The target is cysteine desulfurase from Lactobacillaceae.

Target sequence: MEKNQAQVLGDNDIYEINPDVKKYSLLDAGFVEGRNDHFKLQRPISGTSPYDARYLLKITISEGFSHLKMAITDKSGLHNLNIYKGKDTKSEIDDYKFMMNFLQEKNIVIKK

Starting nanobody, numbered sequentially along the chain: QVQLQESGGGLVQPGGSLRLSCAASGFFFSFYDMSWVRQAPGKGLEVVSDINYRGTKKYYADSVRGRFTISRDNAKNTLYLQMNSLKPEDTAVYYCAKVIWLSGGTLPRYRGPGTQVTVSS

Folding the sequences together gives this model.
């Protein structure tokens, strides 16, 4: 898989950094700029409530917009999980896809 | 630059109603969960209500459930709080807040300057 591409566990869709991505779009979408030009997004994938989320979506864009990392994790952010194999996760899968469609609409990623 | 501006506060008698609005700019409003928080005189901040970015899931503190309704208009970048059956204990400064997700929690919230609500006879 190319360095500018990523895929979460169980998802058939592969995402790529949009070559036209702008820093202001990352910041407006909730990415936080860290050390070494890392931009990180961590947000809950809500099933039933914004505060009762079982999963987090984590996205890192780094190395001058050339390196993409993506994961869906537990609430702690430490363990990668496959929401497609989780129990009763249809709502979470819908929310994840909605978030990724939004990021595409804002020229942050491209679905391959 | 993130900007949040609350409006619609005022003086109202017990049992009355008010509608608060919050105009948002400087971020993709439609991608953020939002909150109303309040601070009564001499008290800490209380989260009154939350709404997710799609407007499909809503949360209310027990003290306001059934009386307050949160809503959002993503086309107008505006958050609302309809407050009915107001009580003296609802007297507070009400803040519109952008939810910031951190590992292990959603604190802090970035909030505006607030609007005063006073419920008094």
């Amino acid at each position: 898989m190319e360095k500018n591409q990523a895929q979460v566990l169980g998802d058939n869709d592969i995402y790529e950094i949009n070559p036209d991505v702008k820093k202001y779009s990352l910041l407006d979408a909730g990415f936080v700029e860290g050390r070494n030009d890392h931009f990180k997004l961590q947000r809950p994938i809500s099933g039933t409530s914004p505060y009762d989320a079982r999963y987090l979506l984590k996205i890192t864009i780094s190395e001058g917009f050339s390196h993409l990392k993506m994961a869906i994790t537990d609430k702690s952010g430490l363990h990668n999980l496959n929401i497609y194999k989780g129990k009763d996760t249809k709502s979470e899968i819908d929310d994840y896809k909605f978030m990724m469609n939004f990021l595409q609409e804002k020229n942050i990623v491209i679905k391959k | 630059q993130v900007q949040l501006q609350e409006s619609g506060g005022g003086l109202v008698q017990p049992g009355g109603s008010l509608r608060l609005s919050c105009a948002a700019s400087g971020f993709f409003f439609s991608f953020y969960d939002m909150s109303w928080v309040r601070q009564a005189p001499g008290k800490g901040l209380e989260v009154v209500s939350d709404i997710n970015y799609r407007g499909t899931k809503k949360y209310y503190a027990d003290s306001v459930r059934g009386r307050f309704t949160i809503s959002r208009d993503n086309a107008k970048n505006t958050l609302y709080l309809q407050m009915n059956s107001l009580k003296p204990e609802d007297t507070a400064v009400y803040y519109c807040a952008k939810v910031i997700w951190l590992s292990g929690g959603t604190l802090p919230r970035y909030r505006g300057p607030g609007t005063q609500v006073t419920v008094s006879s």

All structures and binding effects described here were computed, and none was measured.

The first step was Phe27→Lys in the binder's CDR1, where the phenylalanine only grazed target Asp28. Predicted binding was reduced, so the starting design remained the reference. The lysine found no steady partner and the pose shifted: neighbouring binder Phe28 lost its contacts with target Ser25 and Asp28, including a backbone hydrogen bond, although new contacts formed elsewhere. Phe27 may have mattered mainly by supporting the shape of its loop.

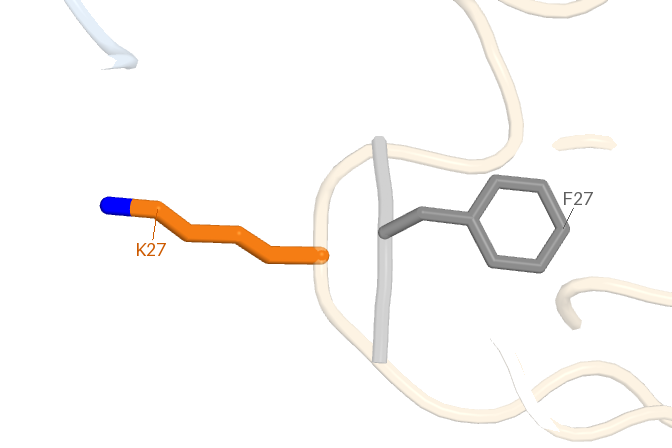
Phe27→Lys, with the old binder laid onto the new pose, the old side chain gray and the new one orange; target residues, blue in close-ups, are too distant to appear here. In every panel, a dashed line is a polar contact in that particular model; the text counts only contacts that most of the models share.

Phe31→Ile changed a CDR1 residue that lay against target Ala29, Arg43, Met99, Phe102 and Leu103, with a hydrogen bond from its backbone to Arg43. Computed binding went down sharply. Isoleucine kept that bond but no longer packed against Arg43 or Leu103, and binder Phe28 lost its backbone bond to target Asp28. Although hydrophobic, a short side chain branched near the backbone probably could not reach far enough into this patch.

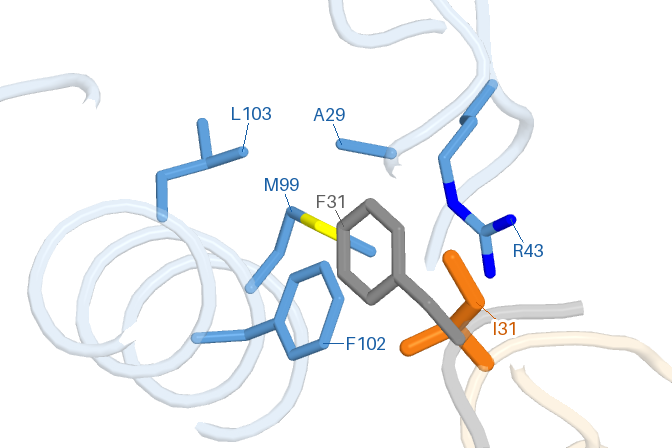
Phe31→Ile among target Ala29, Arg43, Met99, Phe102 and Leu103.

In CDR3, Trp101→Glu replaced a large ring that rested on target Arg43 and Pro44. This variant was expected to be a much weaker binder. Glutamate retained only the Pro44 contact, while Arg43 formed a salt bridge with binder Asp33. A likely explanation is that a carboxylate, which is costly to remove from water, made a poor cover for the nonpolar proline ring.

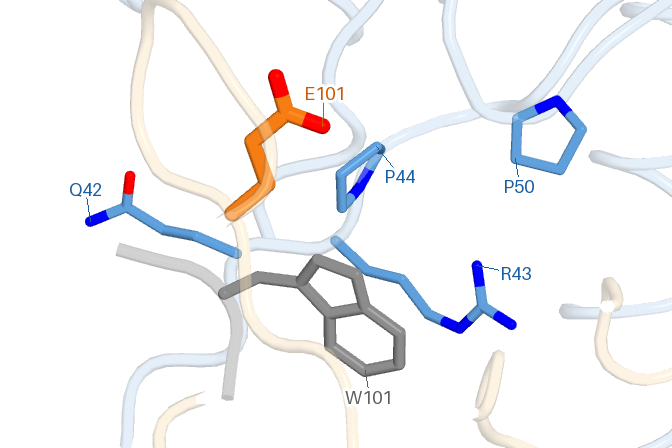
Trp101→Glu with target Gln42, Arg43, Pro44 and Pro50.

Next came Tyr53→His in CDR2. The tyrosine sat against target Arg43, Asp95, Phe98 and Met99 and hydrogen-bonded to Asp95. The substitution was predicted to weaken binding greatly. Histidine still touched Phe98 and Met99 but gave up Arg43 and Asp95, and binder Arg54 lost its salt bridge to target Asp94. The smaller ring apparently could not serve both the hydrophobic surface and the acidic residue beside it.

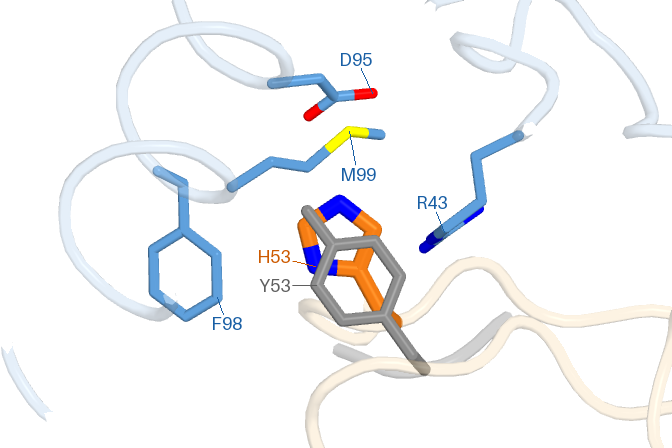
Tyr53→His beside target Arg43, Asp95, Phe98 and Met99.

Phe28→Ile altered a CDR1 residue that contacted target Ser25, Asp28, Ala29, Phe102 and Lys106 and shared a backbone-to-backbone hydrogen bond with Asp28. Predicted binding was greatly reduced. The variant could not be placed reliably on the target, so its contacts are unknown. Judging from the reference alone, the broad phenyl ring may have been needed to span these helical residues.

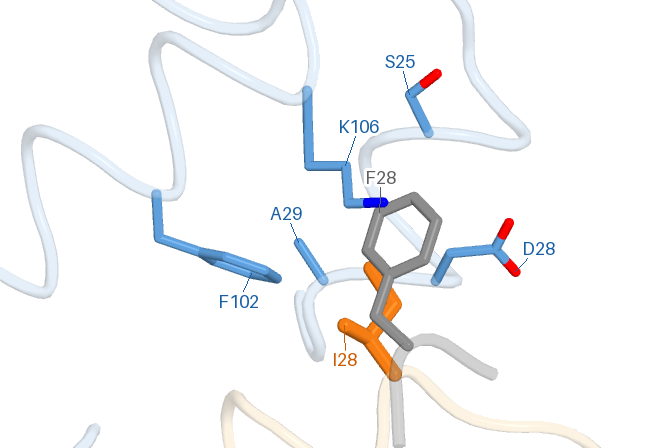
Phe28→Ile with target Ser25, Asp28, Ala29, Phe102 and Lys106.

Tyr59→Ala trimmed a CDR2 side chain that hydrogen-bonded to target Asp52. Predicted binding was essentially unchanged, and the reference kept its tyrosine. Alanine made no lasting contact, which suggests that the bond had contributed little. A hydrogen bond often brings little net benefit when water can satisfy both partners just as well.

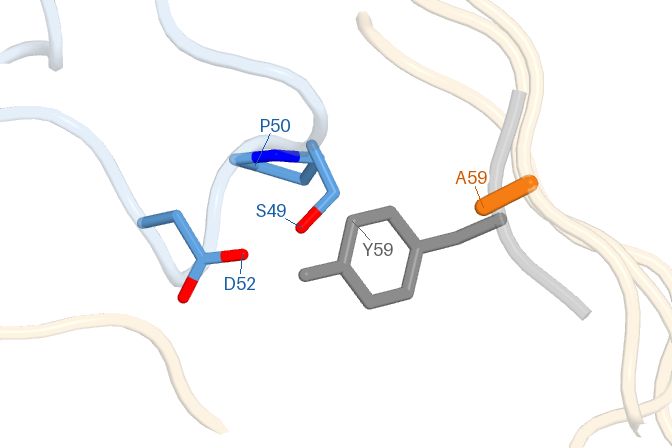
Tyr59→Ala near target Ser49, Pro50 and Asp52.

Phe28→Thr put a small polar residue in place of the ring lying across target Ser25, Asp28, Ala29, Phe102 and Lys106. Computed binding went down steeply. As with isoleucine, the modelled complex was too uncertain for its contacts to be read. Both replacements were smaller and branched at the beta carbon, so size or shape seems a likelier shared cause than polarity.

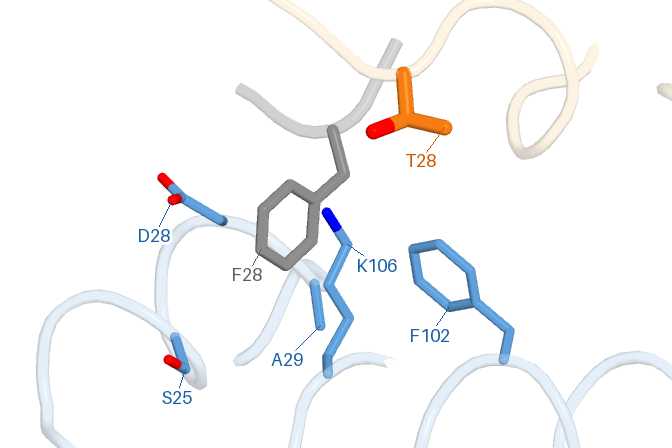
Phe28→Thr with target Ser25, Asp28, Ala29, Phe102 and Lys106.

Leu107→Pro changed a CDR3 residue that had no steady contact with the target. Predicted binding was improved, and this variant became the reference. The proline only brushed target Pro50, which hardly explains the gain. Because its ring restricts backbone rotation, proline may have helped hold CDR3 in a shape suited to the target.

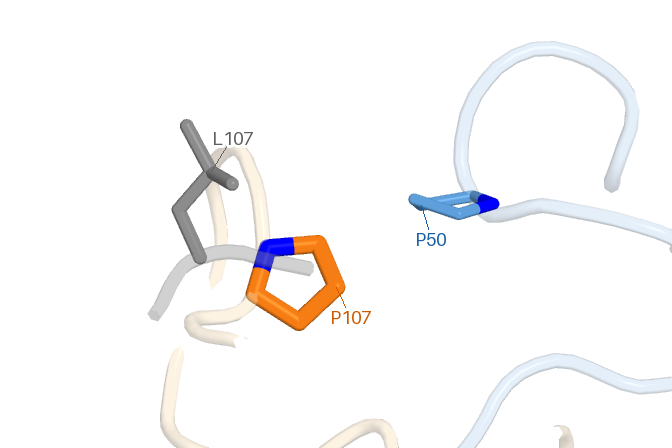
Leu107→Pro next to target Pro50.

On that background, Trp101→Tyr exchanged one aromatic residue for another, at a site where tryptophan now touched target Arg43, Pro44 and Pro50. Computed binding stayed about level, and tryptophan was retained. Tyrosine packed only against Pro44, just as glutamate had, so the list of partners alone does not separate the two outcomes. What covered the proline probably mattered more, with an uncharged aromatic face suiting it better than an acid.

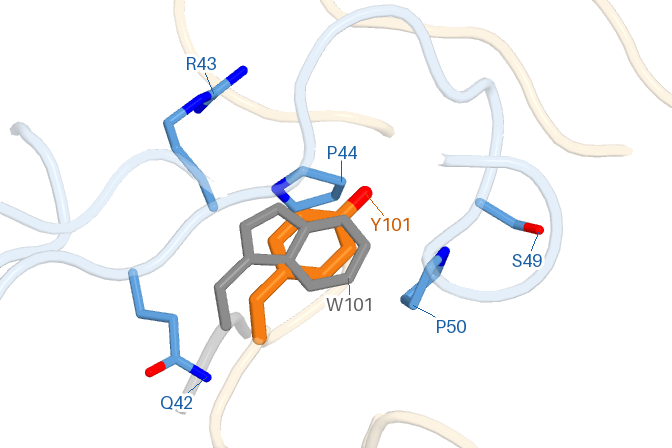
Trp101→Tyr with target Gln42, Arg43, Pro44, Ser49 and Pro50.

Tyr32→Ile removed a CDR1 ring that leaned on target Asp28, Ala29 and Gly30 and hydrogen-bonded to the backbone of Asp28 and Gly30. Computed binding went up, and Ile32 joined Pro107 in the reference. Isoleucine made only glancing contact with those residues and target Arg43, but in CDR3, Trp101 gained target Ser49 and Leu102 gained target Val32. A smaller residue here may have let the neighbouring loop settle closer, outweighing the lost hydrogen bonds.

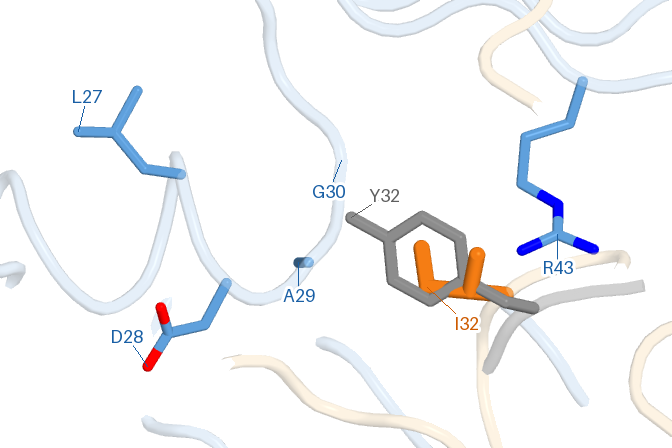
Tyr32→Ile among target Leu27, Asp28, Ala29, Gly30 and Arg43.

Gly26→Lys added a long, positively charged side chain at a CDR1 position in faint contact with target Asp28. The substitution was predicted to have little effect on binding and was not carried forward. Lysine also merely skimmed Asp28, forming no salt bridge, and binder Ser103 lost a hydrogen bond to target Gln42. Placing opposite charges near each other did not ensure that they paired.

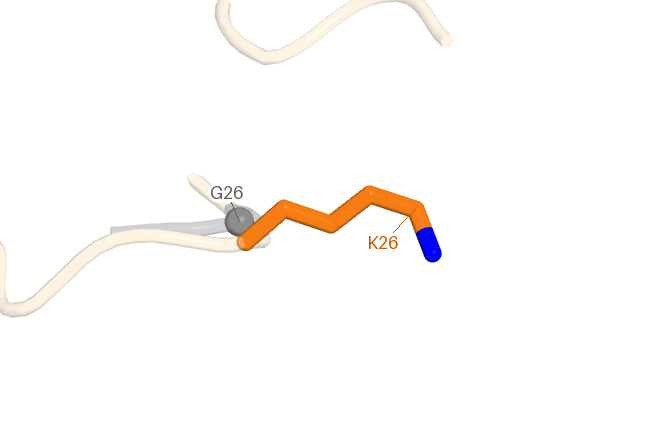
Gly26→Lys, with no target residue near enough to be drawn.

Phe31→Tyr added a hydroxyl to the ring nestled among target Ala29, Arg43, Met99, Phe102 and Leu103. The result was expected to be a weaker binder, and the reference stood. Tyrosine kept all those contacts and even added a hydrogen bond to the Met99 backbone, while binder Leu102 lost target Val32. The new bond may not have repaid the cost of fitting a polar group into largely hydrophobic surroundings.

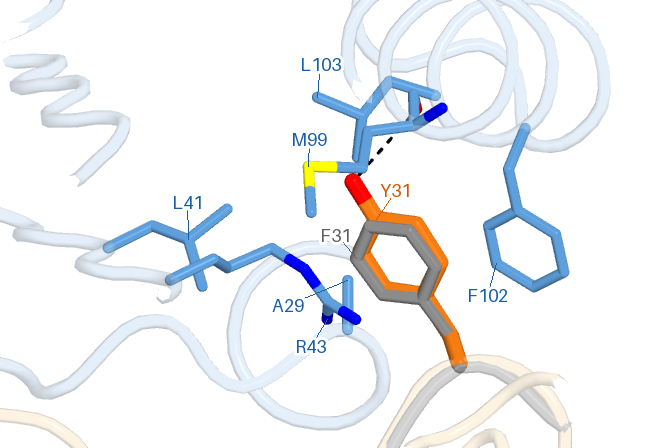
Phe31→Tyr among target Ala29, Leu41, Arg43, Met99, Phe102 and Leu103.

Ile32→Met introduced a longer, flexible side chain where isoleucine lightly touched target Asp28, Ala29, Gly30 and Arg43. Predicted binding was about the same, so isoleucine stayed. Methionine made the same slight contacts; elsewhere, binder Pro107 picked up target Tyr51 and binder Ser103 lost its bond to target Gln42. The position seemed to accept a medium-sized nonpolar residue of either shape.

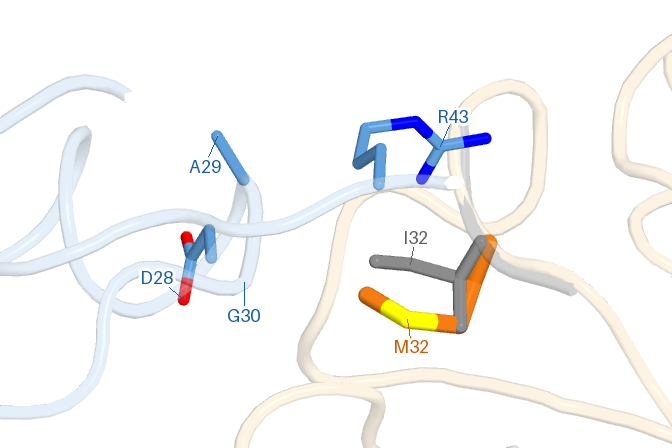
Ile32→Met with target Asp28, Ala29, Gly30 and Arg43.

Pro108→Lys replaced a CDR3 residue with no stable partner on the target. It was predicted to strengthen binding and was adopted into the reference. Lysine had no stable partner either, and the contacts of binder Trp101 with target Ser49 and binder Leu102 with target Val32 disappeared. The contacts therefore do not explain the gain; altered loop geometry or longer-range electrostatics are only possibilities.

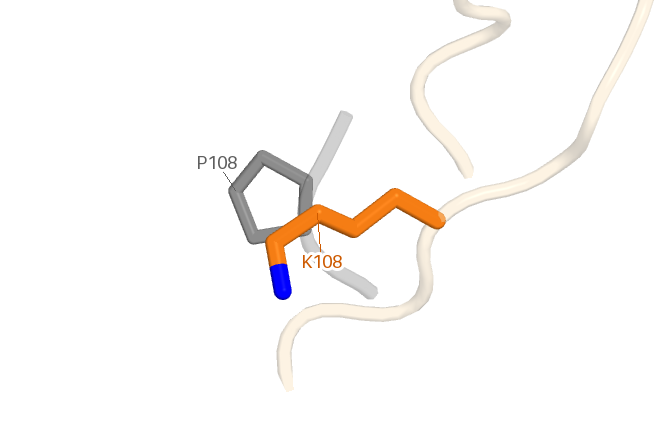
Pro108→Lys, with no target residue close enough to be shown.

Phe31→Met put an unbranched chain in place of the ring, which by now touched target Leu41 as well as Ala29, Arg43, Met99, Phe102 and Leu103. Computed binding barely moved, and phenylalanine was kept. Methionine held on to Ala29, Phe102 and Leu103 and reached target Lys106, but let go of Leu41, Arg43 and Met99. Binder Tyr53 meanwhile gained hydrogen bonds to the backbone of target Asp95 and Met99. A long, pliable hydrophobic chain could apparently stand in for the ring, with some rearrangement around it.

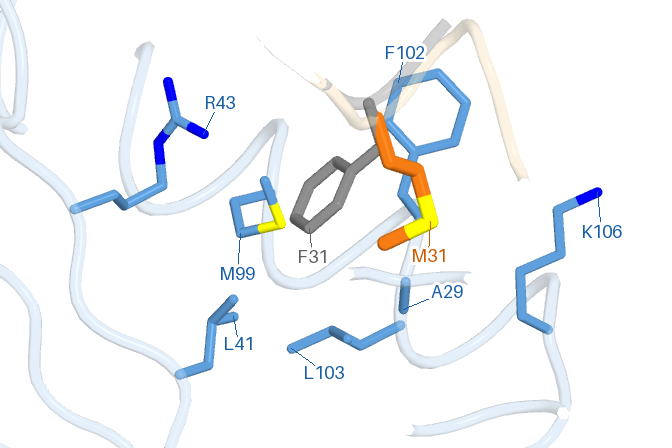
Phe31→Met among target Ala29, Leu41, Arg43, Met99, Phe102, Leu103 and Lys106.

Phe31→Ile was then tried on the current reference, removing the same ring from the same target neighbours. Predicted binding was reduced, though less severely than in the starting design, and the substitution was dropped. Isoleucine retained target Ala29, Met99, Phe102 and the backbone bond to Arg43, but lost packing against Leu41, Arg43 and Leu103. Since methionine had reached Leu103 and isoleucine missed it on both backgrounds, limited reach again seemed a plausible cause.

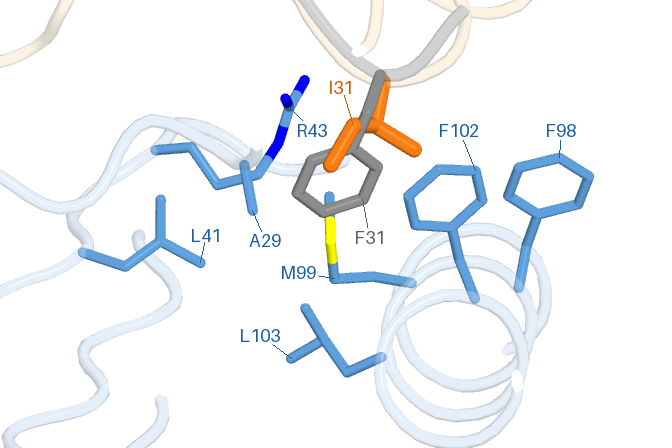
Phe31→Ile among target Ala29, Leu41, Arg43, Phe98, Met99, Phe102 and Leu103.

The best design overall carried Tyr32→Ile/Leu107→Pro/Pro108→Lys. It was expected to be a much stronger binder than the starting nanobody, and its interface was predicted with confidence.

Final sequence: QVQLQESGGGLVQPGGSLRLSCAASGFFFSFIDMSWVRQAPGKGLEVVSDINYRGTKKYYADSVRGRFTISRDNAKNTLYLQMNSLKPEDTAVYYCAKVIWLSGGTPKRYRGPGTQVTVSS

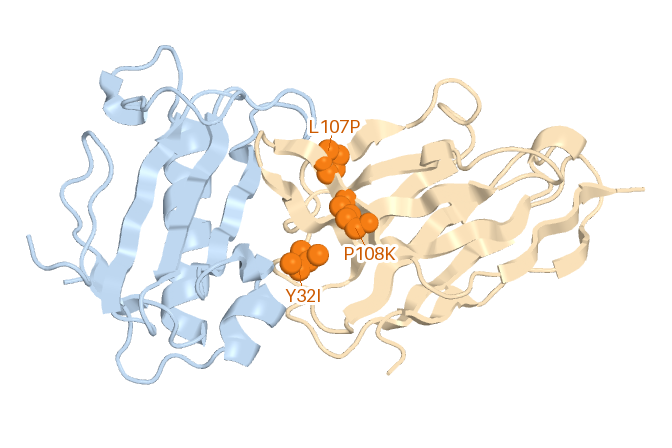
The whole final complex, with the target pale blue, the binder pale orange and the side chains of Ile32, Pro107 and Lys108 as orange spheres.

Against this target, the predictions favored an interface built on binder positions 28, 31 and 53, which together covered the helical surface around target Ala29, Phe98, Met99 and Phe102. Position 28 did best with phenylalanine. Position 31 called for a nonpolar side chain with enough reach, either phenylalanine or methionine. At 53, tyrosine combined hydrophobic packing with a hydrogen bond to target Asp95. Beside this core, position 101 favored an aromatic residue, tryptophan or tyrosine, against target Pro44. The final model also had salt bridges from binder Asp33 to target Arg43 and binder Arg54 to target Asp95, a hydrogen bond from binder Ser103 to target Gln42, and binder Lys57 lying along target Gly47 to Ser49, though none of these positions was varied.

Away from the main contacts, the predictions favored a medium-sized nonpolar residue at binder position 32, proline at 107 and lysine at 108, while the substitutions tried at 26 and 59 made little difference. They argued against small, branched residues at 28, isoleucine or an added hydroxyl at 31, histidine at 53, glutamate at 101 and lysine in place of Phe27. The favored pattern kept the large hydrophobic contacts intact and adjusted nearby loop residues, even those that scarcely reached the target.